Side-chain replacements in a nanobody against a LuxR-related regulator

The target was a LuxR C-terminal-related transcriptional regulator from Actinomycetes, possibly a single domain of it: MLDALLSNIRKPPSALLDNLSAQDLQLWTLLATGMETGDIAHRMLVSERTAKRMVAALLHKLGVSNRIAAAALAGRYRLLDDVAEPGRIS

The starting binder was a 118-residue nanobody: EVQLVESGGGLVQAGGSLRLSCAASGSDIIFSNSRWYRQAPGKQRELVASIDIIDRTKYVDSVKGRFTISRDNAENTLYLQMNSLKPEDTAVYYCWDRNFRSGGKDYWGQGTQVTVSS

Structure prediction before any mutation:
């Protein structure tokens, strides 16, 4: 019984994605590429303090405690198309 | 729900240009990773180009420098600008979209034929 629940998560909950804004998805993608907060601030045209608050709010929405976990979660959603295997057709 | 409709295909001479459009409805492509694929007769469907949520692009080597993927979020439309066309570019071209607002589902268009004559 618990073994199935303890197996690797194969699909993140779809409800999580429904609560994200376009800015949230953009920020999450930037984090997953390994971009530092200063560069995120520059890309998104906000201050570094604002970028830090946006990152903290995003981590809370994603239910993760740090950027490494956020990046791992992005991988499970295949958010980073450049890390996906392009050309796969189902 | 989500529909993707390709247009802009046709017959063109080698060295010519075409711009393909993929009009999306039922979702906003601002929430999406998007791709163009193509399939020549007797071959497997292959990736041509992709554009992600942060507008990073990738291209298959055979089209680099000749094709440009782009999108217009206000028009909710994905584009493929195809320059310096070669007979080997002849294929049915498909748009593909993964919308992260609606559960990360994949959607396909029905395709548009591109034929490049020598």
């Amino acid at each position: 019984m618990l073994d199935a629940l303890l197996s690797n998560i194969r699909k993140p909950p779809s409800a999580l994605l429904d609560n994200l804004s376009a800015q949230d998805l953009q920020l999450w993608t930037l984090l997953a590429t390994g971009m530092e907060t200063g560069d995120i601030a520059h890309r998104m045209l906000v201050s570094e303090r604002t970028a830090k608050r946006m990152v903290a709010a995003l981590l809370h929405k994603l239910g993760v405690s740090n950027r490494i976990a956020a990046a791992a979660l992005a991988g499970r959603y295949r958010l980073l198309d450049d890390v996906a295997e392009p050309g796969r057709i189902s | 729900e989500v529909q993707l409709v390709e247009s802009g295909g046709g017959l063109v001479q080698a060295g010519g240009s075409l711009r393909l459009s993929c009009a999306a409805s039922g979702s906003d492509i601002i929430f999406s990773n998007s791709r163009w694929y193509r399939q020549a007769p007797g071959k497997q469907r292959e990736l041509v180009a992709s554009i992600d949520i942060i507008d990073r692009t990738k291209y298959v080597d055979s089209v680099k420098g000749r094709f440009t993927i782009s999108r217009d979020n206000a028009e909710n439309t994905l584009y493929l600008q195809m320059n310096s066309l070669k007979p080997e570019d002849t294929a049915v071209y498909y748009c593909w979209d993964r919308n992260f607002r609606s559960g990360g589902k994949d959607y396909w268009g029905q395709g548009t034929q591109v034929t490049v004559s020598s």

The site combined a helical surface, including target Ala22, Leu25 and Thr29, with a loop carrying Arg78, Leu79 and the acidic Asp81 and Asp82. Initially, binder Ile30, Phe31, Ile53 and Ile54 lay against the helical surface, while Asn33, Arg35 and Phe100 met the loop. Numbering is sequential along each chain, not an antibody scheme.

All structures and binding effects here were computed, not measured. Each trial made replacements in the binder and compared the result with the parent sequence, the best design up to that point.

Trial 1. Against the parent sequence, S102G likely won on binding. Neither serine nor glycine at this CDR3 position kept steady contact with the target, so the contacts did not explain the gain. Glycine may have let the loop bend more comfortably. The replacement was carried forward.

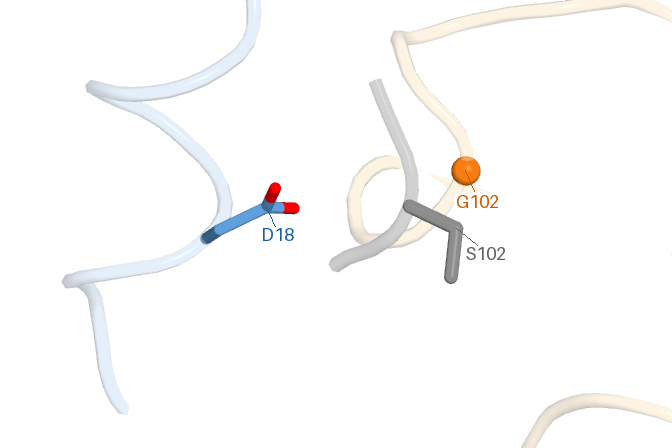
S102G near target Asp18, with the old side chain gray, the new one orange and target residues blue. Dashes in these pictures mark polar contacts in a single prediction; a bond that most other predictions lack is treated as absent in the text.

Trial 2. The computed outcome for N33W with R101L was strongly negative for binding. In CDR1, Asn33 had hydrogen-bonded to the backbone of target Leu79, and in CDR3, Arg101 had done likewise with target Leu20. The variant could not be placed reliably on the target. Tryptophan's bulk or the loss of arginine's hydrogen-bond donors could have been responsible.

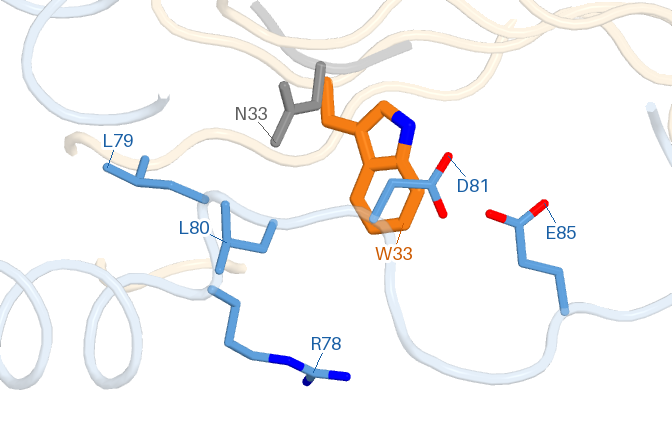
N33W beside the target stretch from Arg78 to Asp81, and Glu85.

Trial 3. The predicted affinity with I30L and R98K trailed that of the parent sequence. Leu30 rested on target Ala22 as isoleucine had, but in CDR3, Lys98 only grazed target Arg78, which Arg98 had lain against despite their like charges. Arginines can stack their flat guanidinium groups, an option lysine lacks, which may account for the loss.

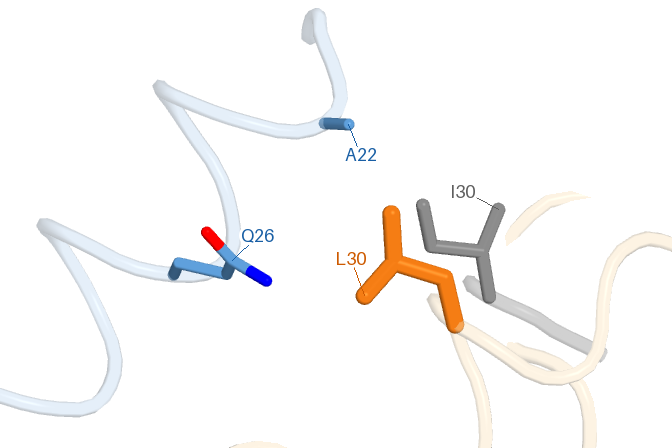
I30L with target Ala22 and Gln26.

Trial 4. F31V with K58Y likely tied with the parent sequence on binding. The smaller Val31 kept target Ala22 but no longer reached Leu25, while CDR2 position 58 traded target Val83 for Ala84. Either both changes mattered little or they cancelled, and neither was kept.

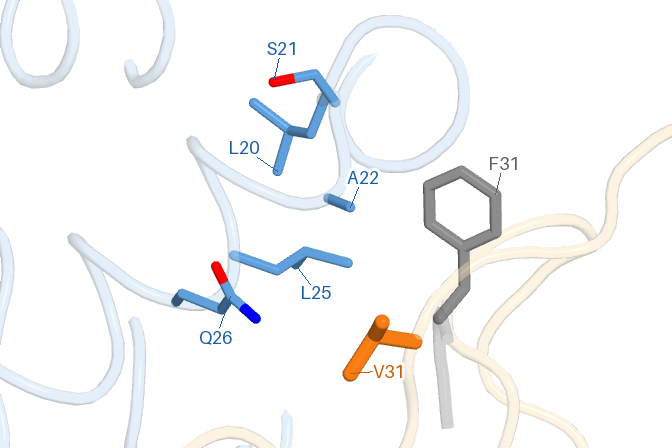
F31V near target Ser21, Ala22 and Leu25.

Trial 5. R101Y with D106Y was computed to be strongly negative for binding, and no dependable pose emerged. Arg101 had touched target Asp18 and bonded to the Leu20 backbone, while Asp106 had sat loosely beside target Arg78. Both replacements removed a charge near an opposite one, a plausible cost.

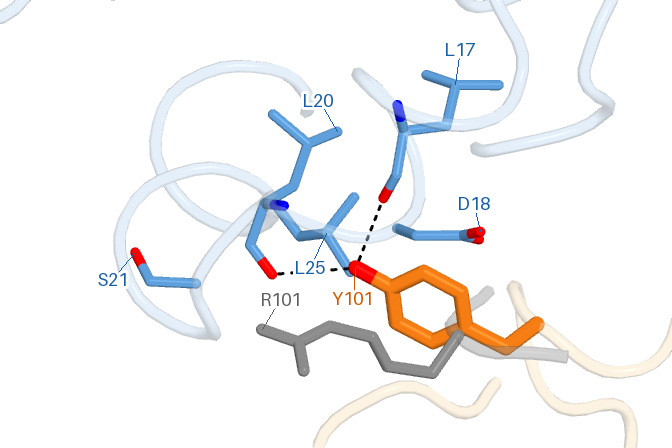
R101Y near target Leu17, Asp18 and Leu20.

Trial 6. The modelled affinity with F31Y roughly equalled that of the parent sequence. Tyrosine covered target Ala22 and Leu25, as phenylalanine had, and also reached Ser21. Its hydroxyl was apparently tolerated without adding much, so Phe31 stayed.

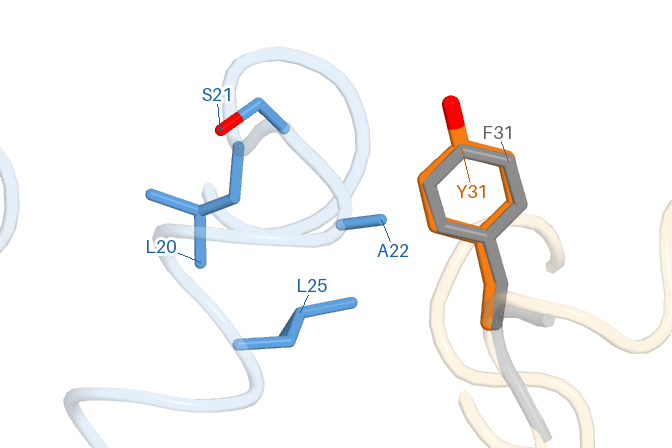
F31Y with target Ser21, Ala22 and Leu25.

Trial 7. Against the parent sequence, I30V with S50I was a likely tie. Val30 still met target Ala22. In CDR2, Ile50 pressed against target Asp81 and Val83, which serine had only brushed, and framework Leu47 moved from target Val83 to Pro86. The closer fit brought no net benefit, and the pair was dropped.

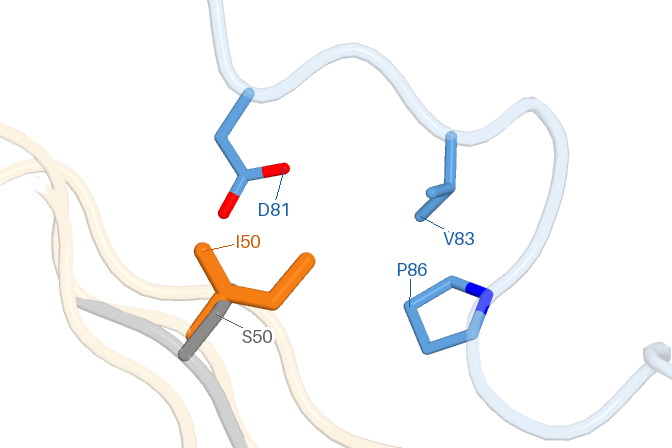
S50I with target Asp81, Val83 and Pro86.

Trial 8. I53L with D106E came out positive for computed binding, and both were carried forward. Yet Leu53 in CDR2 touched target Leu25 and Thr29 more lightly than isoleucine had, and Glu106 in CDR3 had no lasting contact. The gain may have been indirect, since binder Arg98 now hydrogen-bonded to the backbone of target Arg78 and binder Phe31 reached target Ser21.

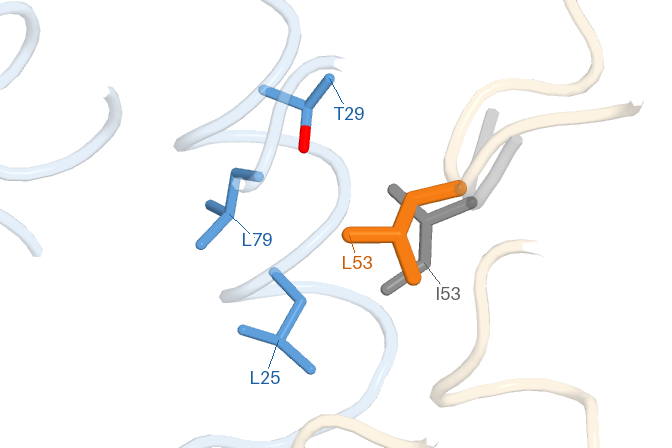
I53L among target Leu25, Thr29 and Leu79.

Trial 9. The predicted affinity with F100I fell below that of the parent sequence. Phe100 had nestled against target Leu17, Arg78 and Leu79, and isoleucine kept the leucines but lost the arginine. Hydrophobicity alone seemed insufficient here, perhaps because a broad aromatic ring lies better along an arginine side chain.

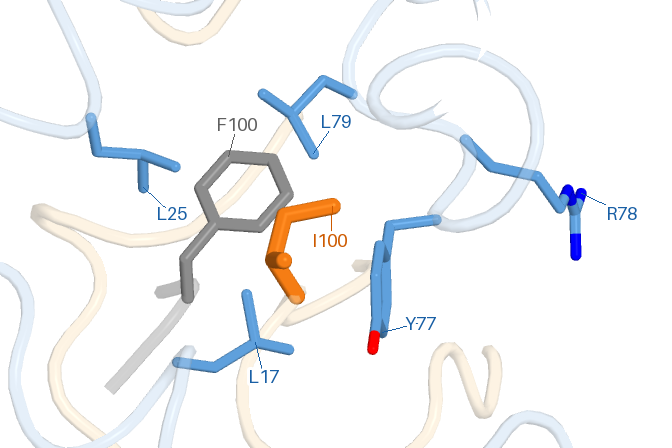
F100I near target Leu17, Arg78 and Leu79.

Trial 10. R35Q with L53Y likely lost heavily on binding, leaving no trustworthy model of the complex. Neutral glutamine could not reproduce the salt bridge from CDR1 Arg35 to target Asp81, and tyrosine added bulk where Leu53 had skimmed target Leu25, Thr29 and Leu79. Either could have done the damage.

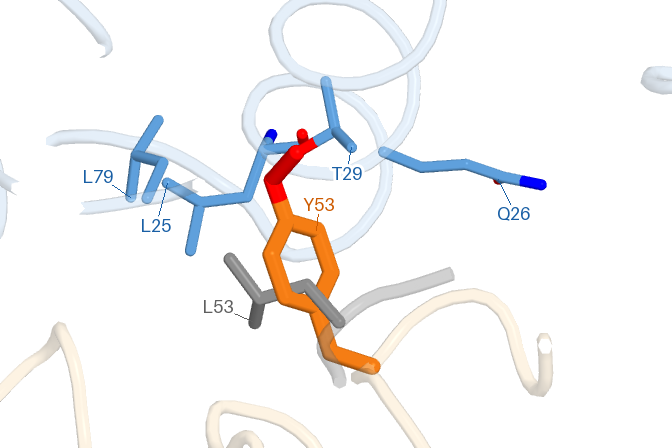
L53Y with target Leu25, Gln26, Thr29 and Leu79.

Trial 11. The computed result for S50K with R101N was negative for binding. Lys50 gained hydrogen bonds to the backbone of target Asp81 and Val83, but the shorter Asn101 gave up arginine's hold on target Asp18 and Leu20. Binder Leu47 also left target Val83. These losses may have outweighed the new bonds, including a salt bridge from binder Glu106 to target Arg78.

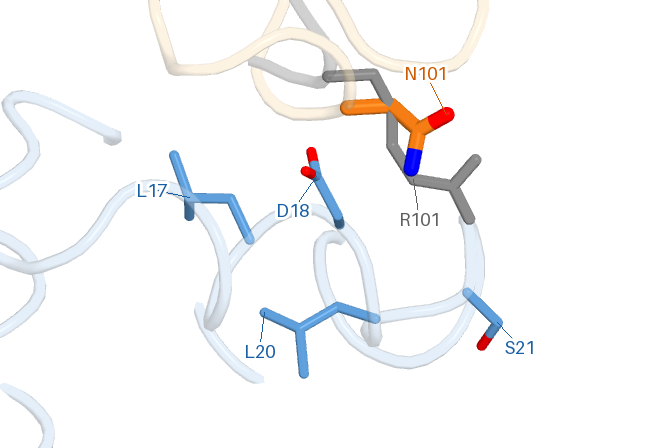
R101N near target Leu17, Asp18 and Leu20.

Trial 12. The expected affinity with F31M and Y59R about matched that of the parent sequence, which was retained. Met31 covered target Ala22 and Leu25 but not Ser21, suggesting that a flexible hydrophobic chain could stand in for the ring. CDR2 position 59 stayed peripheral, its faint contact moving from target Pro86 to Arg88 and Ser90.

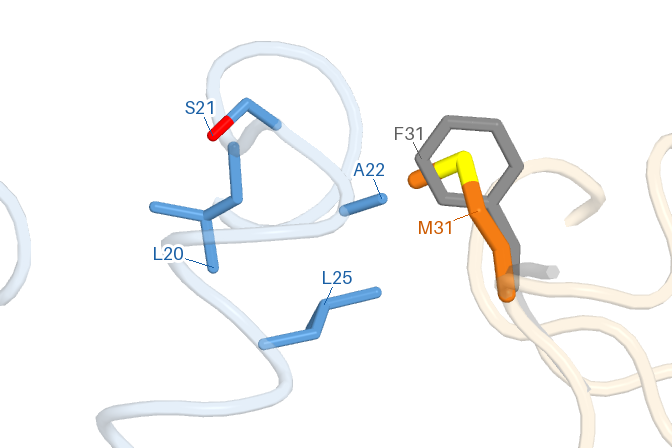
F31M with target Ser21, Ala22 and Leu25.

Trial 13. Against the parent sequence, N33G with F100D likely lost by a wide margin, and the binding pose became uncertain. Glycine removed the side chain that had met target Leu79 and Asp81. Aspartate put a charge where Phe100 had lain against target Leu17 and Leu79, probably a poor match for those oily neighbors.

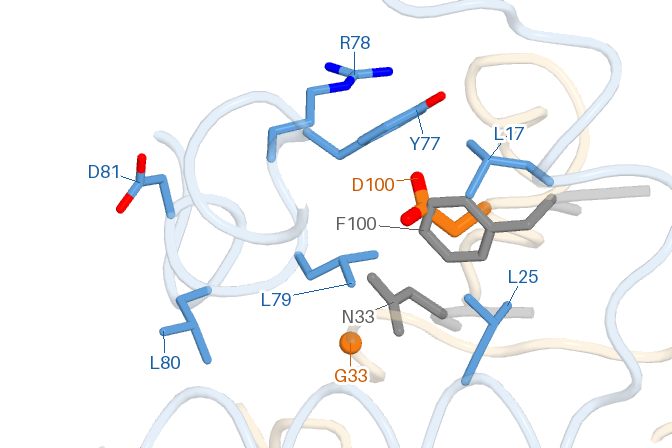
F100D and N33G near target Leu17, Arg78, Leu79 and Asp81.

Trial 14. I30V with R98Q was computed as negative for binding. Val30 preserved the contact with target Ala22, whereas Gln98 lost both the backbone hydrogen bond and the close fit to target Arg78. Since I30V had been part of an earlier tie, R98Q was the likelier cause, even though it removed a like-charge pairing.

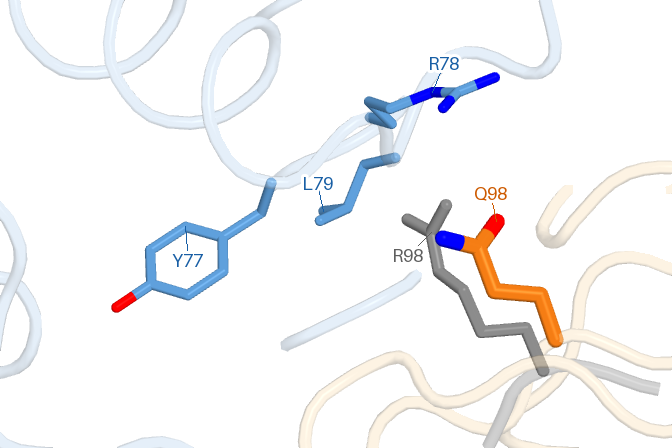
R98Q beside target Tyr77, Arg78 and Leu79.

Trial 15. The predicted affinity with N33I and G104V exceeded that of the parent sequence, and both were carried forward. Ile33 gave up the hydrogen bond to target Leu79 but stayed against Asp81, while Val104 gave CDR3 a new nonpolar contact with target Tyr77. Binder Ser50 gained a hydrogen bond to target Asp81, and binder Arg98 and Glu106 formed salt bridges with target Asp82 and Arg78, respectively. The pair may have seated the whole loop better, though neither replacement was tested alone.

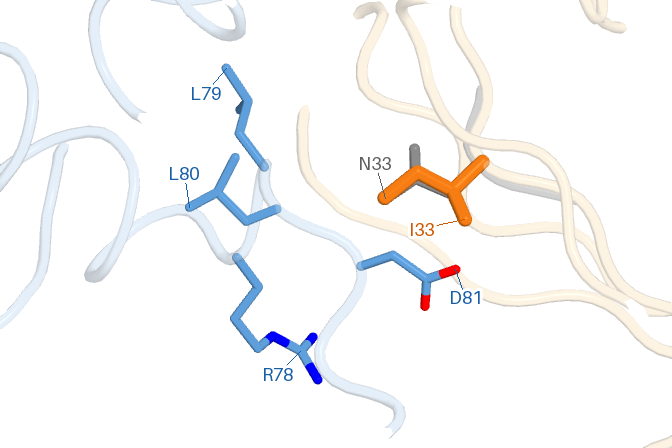
N33I with target Arg78, Leu79, Leu80 and Asp81.

Trial 16. S50E with R98L likely lost badly on binding, and the pose shifted. Glu50 abandoned serine's hydrogen bond to target Asp81 and brought a negative charge near Asp82. Leu98 still leaned on target Arg78 but could form neither the backbone hydrogen bond nor the Asp82 salt bridge. Both changes appeared ill-suited to this acidic stretch.

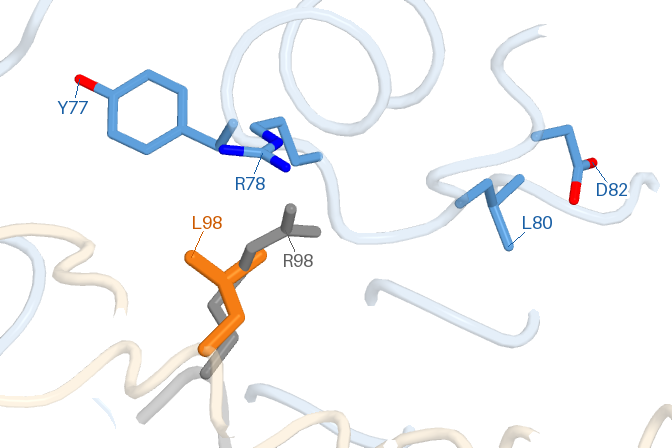
R98L near target Tyr77, Arg78 and Asp82.

Trial 17. The computed outcome for S50N with L53Y was strongly negative for binding. Asn50 kept the hydrogen bond to target Asp81, and Tyr53 touched target Leu25 as well as Leu79. However, the nanobody moved, and binder Ile33, Phe100 and Val104 lost target Asp81, Arg78 and Tyr77, respectively. The larger side chains may have pushed it out of register.

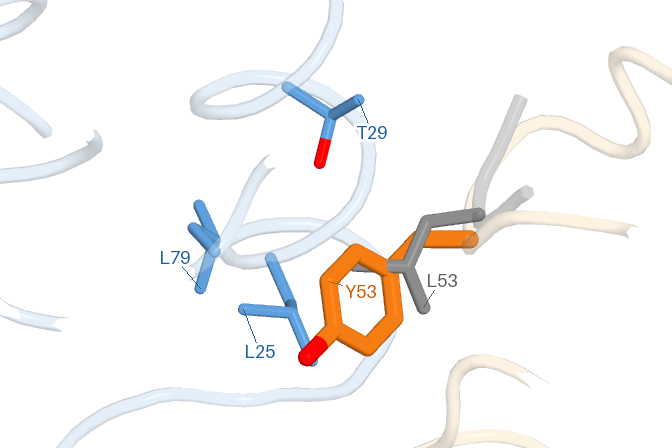
L53Y among target Leu25, Thr29 and Leu79.

The best design overall came from trial 15. It carried N33I, I53L, S102G, G104V and D106E, and was predicted to bind far better than the start, with a confidently modelled interface.

Its sequence was: EVQLVESGGGLVQAGGSLRLSCAASGSDIIFSISRWYRQAPGKQRELVASIDLIDRTKYVDSVKGRFTISRDNAENTLYLQMNSLKPEDTAVYYCWDRNFRGGVKEYWGQGTQVTVSS

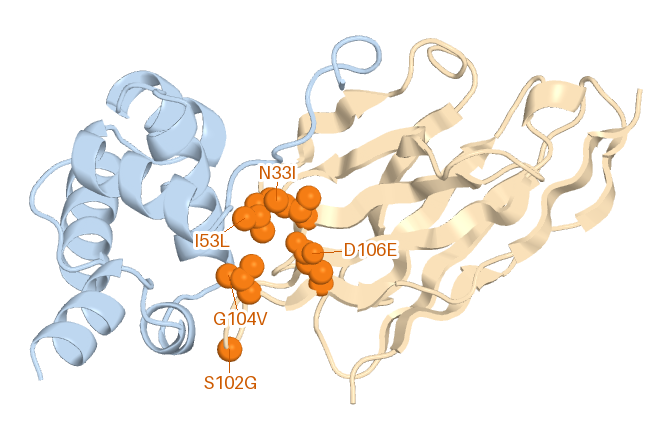
The final complex, with the target pale blue, the binder pale orange and side chains that differ from the start as orange spheres.

The predictions favored a binder that met the target's charged loop with matching polar groups: Arg35 bridging to target Asp81 and Asp82, a small Ser50 bonding to Asp81, Arg98 engaging Arg78 and Asp82, and Glu106 pairing with Arg78. Around these, they favored an aromatic Phe100 against target Arg78 and Leu79, and aliphatic side chains at binder positions 33, 53 and 104. On the helical surface, binder Ile54 covered target Gln26, Thr29 and Leu30 but was never varied, while position 31 accepted several hydrophobic or aromatic residues. Glycine was preferred to serine at 102.

The predictions argued against giving up the ring at binder position 100, placing an acid at 50 or tyrosine at 53, and replacing Arg35, Arg98 or Arg101, although Arg101 was not among the final contacts. Only the first of these warnings came from a replacement tested alone, so the others are less certain.